# Nanobody mutations against a kinase inhibitor protein

Target, a kinase inhibitor (possibly a single domain of it): MTLTLASTAFAHAGRIPKKYTCDGENVSPPLTISGVPKGTVSLALTMEDPDIPQFAKEKFGIDVFDHWTLFTIPPSTTEIAEDASSVGKEGVTTSGKTGYTGPCPPPDHEPKEHRYFFRLYALDAELSLVDGVTKDRVLAAIKGHVLATTELMGTYTRAV

Starting nanobody (VHH): DVQLQASGGGSVQAGGSLRLSCVASQNAENFASVGWYRQVPGSQRERVALIWFGIPDYAGSVEGRFTISRDNAKNSIYLQMNNLKPEDSAVYYCRAWGKDDYWGQGTQVTVSS

A model of the two together, with the target as the first chain:
């Protein structure tokens, strides 16, 4: 079975509905998970935007904006409902808050359309991390424990 | 519906300072981004400053001289303008991004040489 991450709200490379962005309710989209490998002990999920403009890279000292980090997700999980809570432990986003921070491209900066990458990792270990850790801490902790990965990408452009 | 009321404009000599205020009719913390724009007659509105996820972003022509801030308890957005130049003369508009795109009515800033 191939590890798969999908959403009922948008197709891969499709537009993320306004509901899940800063222009709407700013809640996490519904996700579906299938094909979790045998031997998986936990799942981790990241969401990032690599299309941030130069001012954001300089002010944050970053190349990508971290929108969502979940870890310690039960391996039996097949659905993450929209507006997710208590699914797993939550990392801190680049905004300084934990949990989901929806798409919100800055006005008047290129590119207008940003890509948002949801990545799911099937792990053969539990992570000894607490809520509020960064994506980089999570990614460092999963090194050598990843059984499979998959990706779902959506796009968003702010209304004028 | 959200209403933005801008104030604090006026006339000042070059080198002077002004502080613009913008009060929102609802809780300002509900906006992901807030900002100030300006327009001279015959030109497009141009970005002066904005706050995006808590990070200020300034046009190059005002960086180091202007400071944007917000006070969510007072539903207010501010622009502190120091070392003003004649080129800063314009109508200044506050803007807020939420479910919709909201603009204030503008406040005139005039800088004399």
């Amino acid at each position: 079975m191939t590890l798969t991450l999908a959403s009922t709200a948008f197709a891969h490379a499709g537009r993320i509905p306004k509901k899940y962005t800063c222009d709407g309710e700013n809640v996490s989209p519904p996700l579906t998970i299938s094909g979790v490998p045998k031997g998986t002990v936990s799942l981790a999920l990241t969401m990032e935007d690599p299309d941030i403009p130069q001012f954001a890279k300089e002010k944050f000292g970053i190349d990508v904006f971290d929108h969502w980090t979940l870890f310690t997700i039960p391996p039996s999980t097949t659905e993450i409902a929209e507006d997710a809570s208590s699914v797993g432990k939550e990392g801190v986003t680049t905004s300084g808050k934990t949990g989901y921070t929806g798409p919100c491209p800055p006005p008047d900066h290129e590119p207008k359309e940003h890509r948002y990458f949801f990545r799911l990792y099937a792990l053969d270990a539990e992570l000894s991390l607490v809520d509020g850790v960064t994506k980089d801490r999570v990614l460092a902790a999963i090194k050598g424990h990843v059984l499979a990965t998959t990706e779902l990408m959506g796009t968003y452009t702010r209304a004028v | 519906d959200v209403q933005l009321q801008a104030s604090g404009g006026g006339s000042v000599q070059a080198g002077g300072s002004l502080r613009l205020s913008c009060v929102a009719s609802q809780n300002a913390e509900n906006f992901a981004s807030v900002g100030w724009y300006r327009q001279v007659p015959g030109s497009q509105r141009e970005r002066v400053a904005l706050i995006w996820f808590g990070i200020p972003d300034y046009a190059g022509s005002v960086e180091g001289r202007f400071t944007i801030s917000r006070d969510n308890a007072k539903n207010s957005i501010y622009l502190q303008m120091n070392n003003l130049k004649p080129e800063d003369s314009a109508v200044y508009y506050c803007r807020a991004w939420g479910k919709d795109d909201y603009w204030g009515q503008g406040t005139q800033v005039t800088v004399s040489s």

The site consists mostly of target loops, including C22–G24, T94–K97 and C104–H109, beside a helix bearing F55, K59 and F60 and a strand bearing F65. The starting binder sets its CDR2 against these phenylalanines and its CDR3 against target P107 and R158. Numbering is sequential along each chain and follows no antibody scheme.

Every structure and outcome here is computed, and nothing is measured.

## F53→W/G98→R

Following F53→W/G98→R, the target is predicted to be bound worse than by the starting sequence. Binder F53 originally rests against target F65, S95, T101 and C104, while binder G98 only grazes target C22 and D23. The variant cannot be placed reliably, so contacts do not explain the loss. Both mutations are dropped.

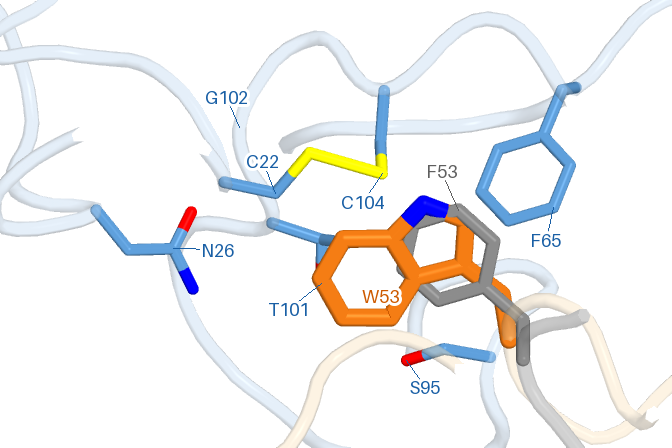
F53→W near target F65, S95, T101 and C104, with the old side chain gray, the new one orange and target residues blue. Only one of the repeated predictions is pictured each time, with dashes for its possible hydrogen bonds; the discussion ignores those that don't recur across predictions.

## I55→F

Predicted binding after I55→F is far better than that of the starting sequence. The CDR2 isoleucine touches target F55, K59 and F60, whereas the phenylalanine meets target F60, I62 and T94. Binder W52 trades target A56 for I52 and P53, and binder D57 gains a salt bridge to target K59. The larger, flat ring probably fills this hydrophobic patch better. This variant becomes the parent sequence.

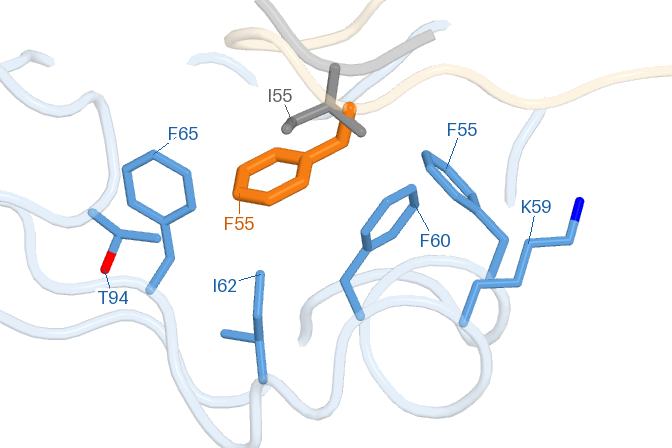
Binder I55→F among target F55, K59, F60, I62 and T94.

## S33→Y

Compared with the parent sequence, the binder carrying S33→Y shows a gain in computed affinity. The CDR1 serine hardly reaches target P107 and R158, but tyrosine lies against target P106 and P107. Aromatic rings stack well on proline, which may explain the gain. The backbone of binder G98 also picks up a hydrogen bond to target R158, while binder D57 loses one to target H109. The mutation is kept.

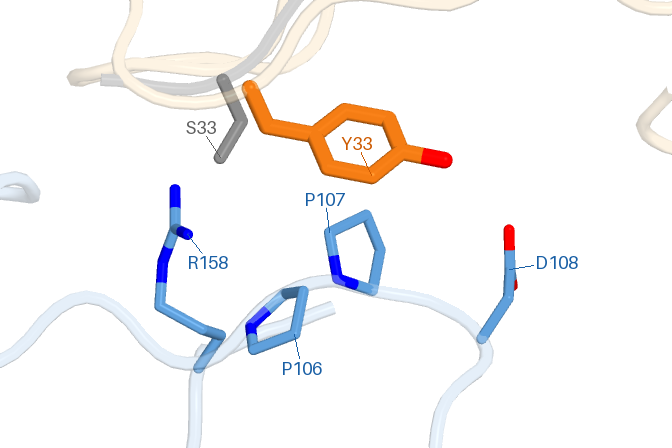
S33→Y beside target P106, P107, D108 and R158.

## A32→V/W97→N

When A32→V/W97→N enters the parent sequence, modelled binding improves. Binder position 32 touches target C104 before and after. In CDR3, N97 retains contact with target P107 and hydrogen-bonds to target R158, which the tryptophan only leans on. A polar partner may suit that arginine better, though neither mutation is tested alone. Both carry forward.

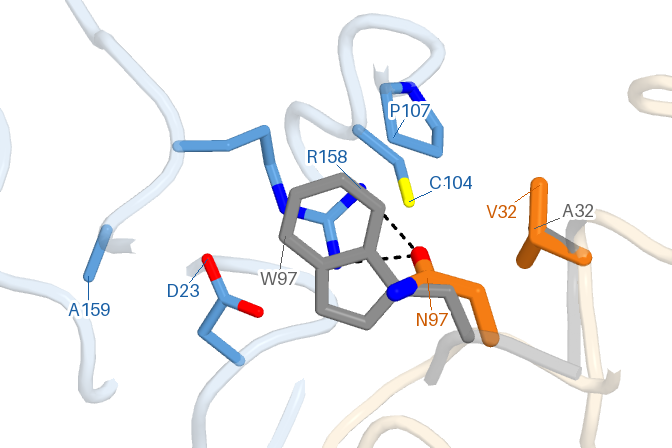
W97→N and A32→V with target C104, P107 and R158.

## G54→R

With G54→R in place, the target is expected to be engaged about as well as by the parent sequence. The CDR2 glycine has no stable contact, and arginine adds a hydrogen bond to the backbone of target T94. The cost of ordering a long side chain may offset that bond. The parent sequence stays unchanged.

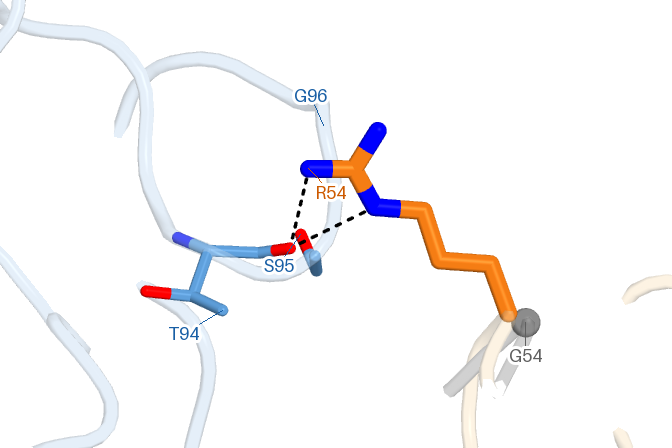
G54→R next to target T94, S95 and G96.

## Y33→F/F53→Q

Predicted binding deteriorates sharply after Y33→F/F53→Q. Binder F33 still covers target P106 and P107, but binder Q53 keeps only target F65, giving up S95, T101 and C104. Binder R95 and N97 also part from target P107. The missing ring at 53 is the likelier cause, although the pair cannot prove it. Neither is kept.

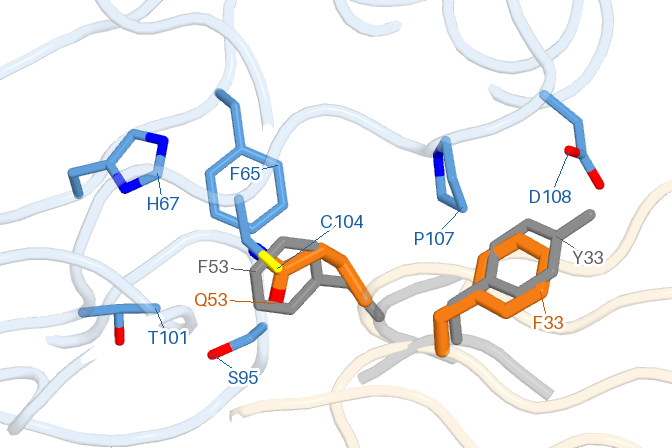
F53→Q and Y33→F with target F65, S95, T101, C104 and P107.

## R95→F/N97→G

Following R95→F/N97→G, the target is predicted to be bound far worse than by the parent sequence. In CDR3, R95 forms a salt bridge with target D108, binder N97 hydrogen-bonds to target R158, and both touch target P107. Neither replacement makes a lasting contact, and binder framework residues Y37 and R47 lose their hydrogen bonds to target D108. New contacts from binder Y33 apparently cannot replace this polar network. The variant is discarded.

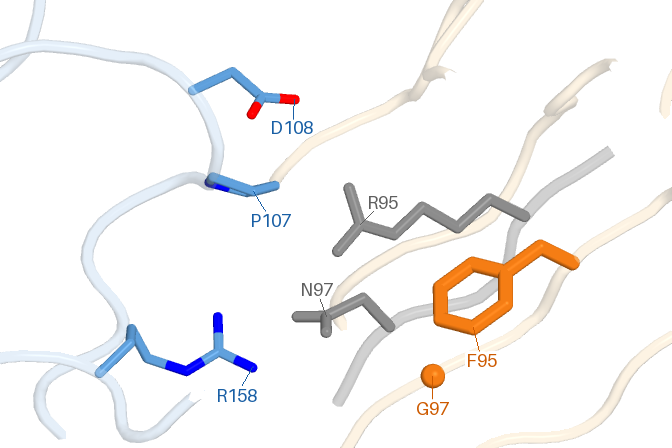
R95→F/N97→G facing target P107, D108 and R158.

## F53→L/P56→Q

Computed binding after F53→L/P56→Q is much worse than that of the parent sequence. Binder L53, like the earlier glutamine, reaches only target F65, suggesting that hydrophobicity cannot substitute for the ring's shape. Binder P56 sits against target F60, which its replacement merely brushes. Either mutation could contribute, and both are dropped.

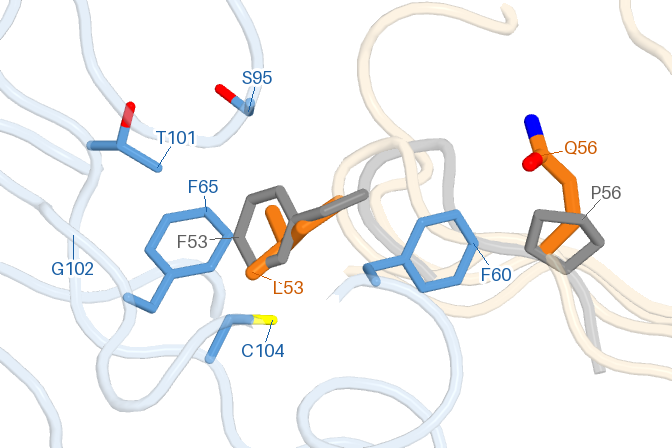
F53→L/P56→Q with target F60, F65, S95, T101 and C104.

## W52→L/F55→S

Relative to the parent sequence, the binder carrying W52→L/F55→S shows a large loss of predicted affinity. Binder W52 normally nestles among target I52, P53, F55, F65 and P106 and hydrogen-bonds to the backbone of target C104. Binder F55 covers the patch around target F60. Removing both aromatic groups plausibly hollows out the interface, but there is no trustworthy pose to confirm this. The parent sequence stands.

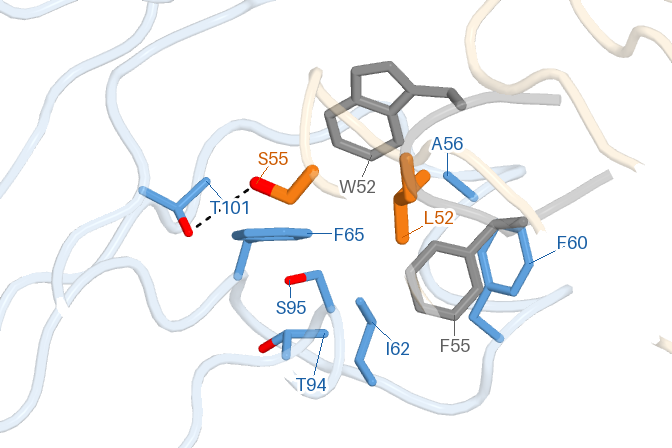
Binder W52→L/F55→S near target F60, I62, F65 and T94.

## F55→Q/R95→K

When F55→Q/R95→K is introduced, modelled binding declines steeply. The mutations remove the ring facing target F60, I62 and T94 and alter the partner of target D108. Lysine keeps the charge but lacks arginine's broad hydrogen-bonding group. The variant's placement is too uncertain to separate these effects, and it is set aside.

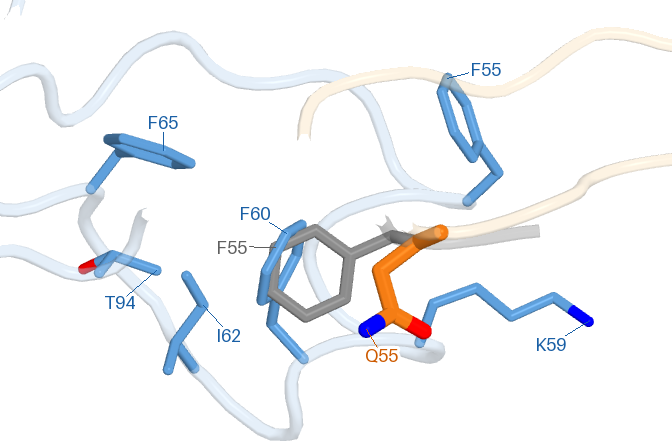
Binder F55→Q near target F60, I62 and T94.

## V32→P/G54→R

With V32→P/G54→R in place, the target is predicted to be engaged better than by the parent sequence. Binder P32 touches target C104 as valine does, and binder R54 again bonds to the backbone of target T94. Since G54→R alone is neutral in this background, the gain seems to need proline, alone or together with arginine. Proline may stiffen CDR1, but its contacts offer no explanation. Both mutations join the parent sequence.

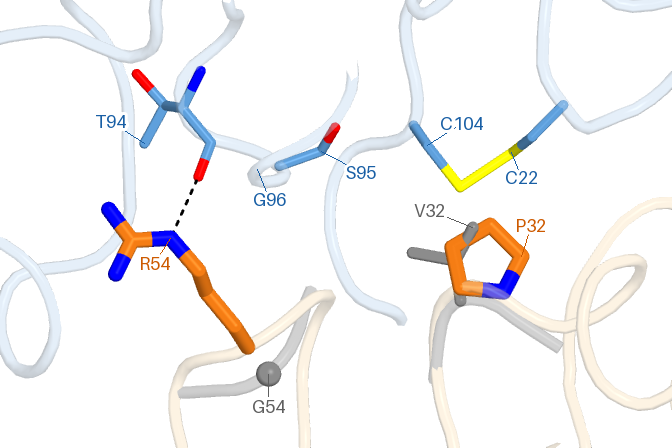
V32→P/G54→R with target C22, T94 and C104.

## R95→P/G98→K

Computed binding deteriorates greatly after R95→P/G98→K. Binder P95 loses the arginine's hold on target P107 and D108. Binder K98 only skims target P107 and lacks the glycine's backbone hydrogen bond to target R158. Adding proline and removing glycine may also distort CDR3. Neither is retained.

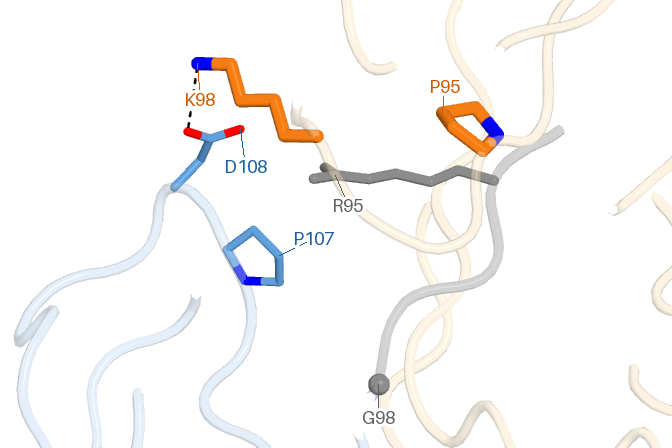
G98→K and R95→P near target P107 and D108, with the old binder overlaid on the new pose.

## F53→T/R95→F

Following F53→T/R95→F, the target is expected to be bound far worse than by the parent sequence. The small binder T53 retains only target F65, and binder F95 neither pairs with target D108 nor settles on P107. Two parts of the interface appear to weaken together, and the variant is dropped.

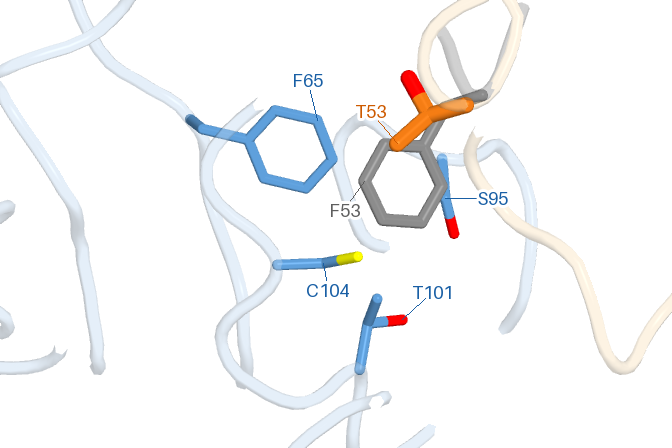
F53→T with target F65, S95, T101 and C104.

## F55→W

Predicted binding after F55→W is worse than that of the parent sequence. Binder W55 keeps target F60, I62 and T94 and adds F65, so the contacts do not account for the decline. The bulkier indole may fit less comfortably. Phenylalanine stays.

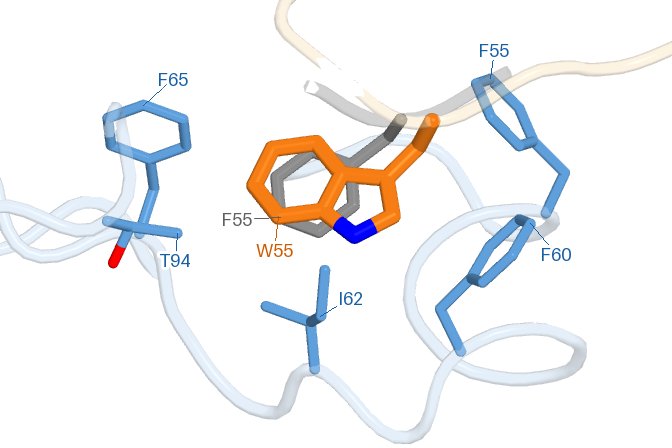
Binder F55→W among target F60, I62, F65 and T94.

## R95→Y

Against the parent sequence, the binder carrying R95→Y shows a loss of computed affinity. Tyrosine scarcely meets target P107 and cannot form the salt bridge to target D108. This single mutation isolates position 95 and suggests that arginine's charge and reach matter. Arginine stays.

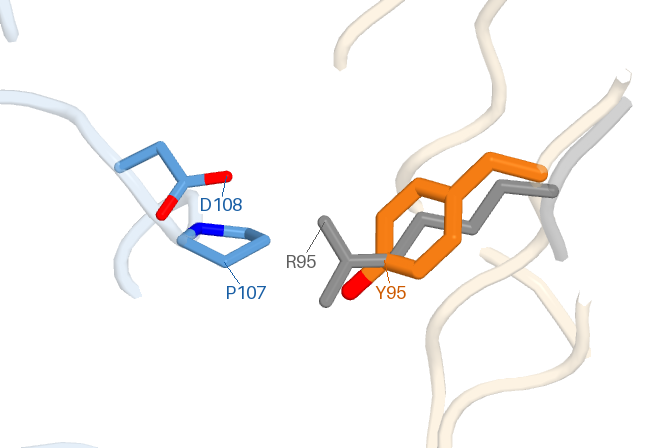
R95→Y beside target P107 and D108.

## Y33→V/F55→N

When Y33→V/F55→N is introduced, predicted binding declines sharply. Binder V33 keeps target P107 but loses P106, while binder N55 keeps target F60 but loses I62 and T94. The shorter side chains probably leave nonpolar surface uncovered, though each one's share is unknown. The variant is not kept.

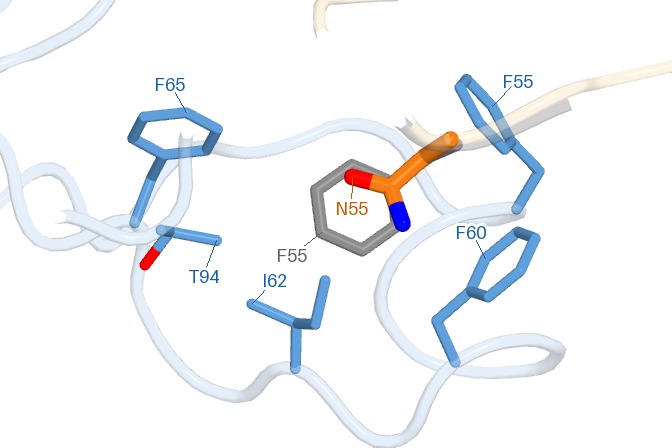
Binder F55→N with target F60, I62 and T94.

## What the predictions favor

The best design carries A32→P/S33→Y/G54→R/I55→F/W97→N. It is predicted to bind far better than the start, with a confidently modelled interface.

Final sequence: DVQLQASGGGSVQAGGSLRLSCVASQNAENFPYVGWYRQVPGSQRERVALIWFRFPDYAGSVEGRFTISRDNAKNSIYLQMNNLKPEDSAVYYCRANGKDDYWGQGTQVTVSS

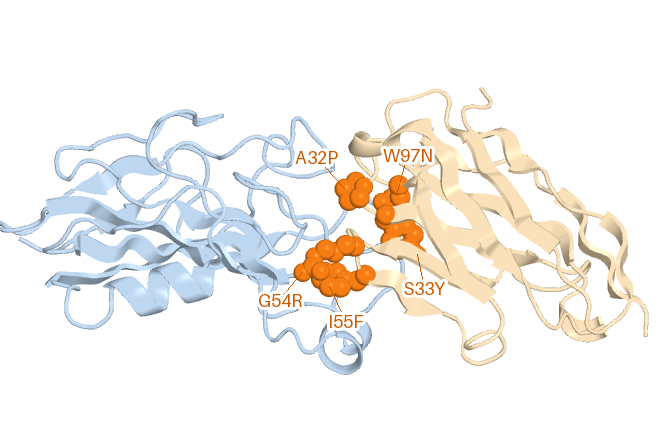
The final complex, with the target pale blue, the binder pale orange and side chains that differ from the start as orange spheres.

The predictions favor an aromatic core in the binder's CDR2: W52 against target F55, F65 and P106, binder F53 spanning target F65, S95, T101 and C104, and binder F55 on target F60 and I62. Fit appears to matter more than bulk, since phenylalanine at binder position 55 outperforms both isoleucine and tryptophan.

Around that core, they favor an aromatic ring at binder position 33 over target P106 and P107, and arginine at 95 opposite target D108. Asparagine at binder position 97 and proline at 32 are supported only within paired mutations, and arginine at 54 is neutral alone. The changes to avoid, mostly judged from pairs, are smaller or nonaromatic side chains at binder positions 33, 52, 53 and 55, and replacement of binder R95.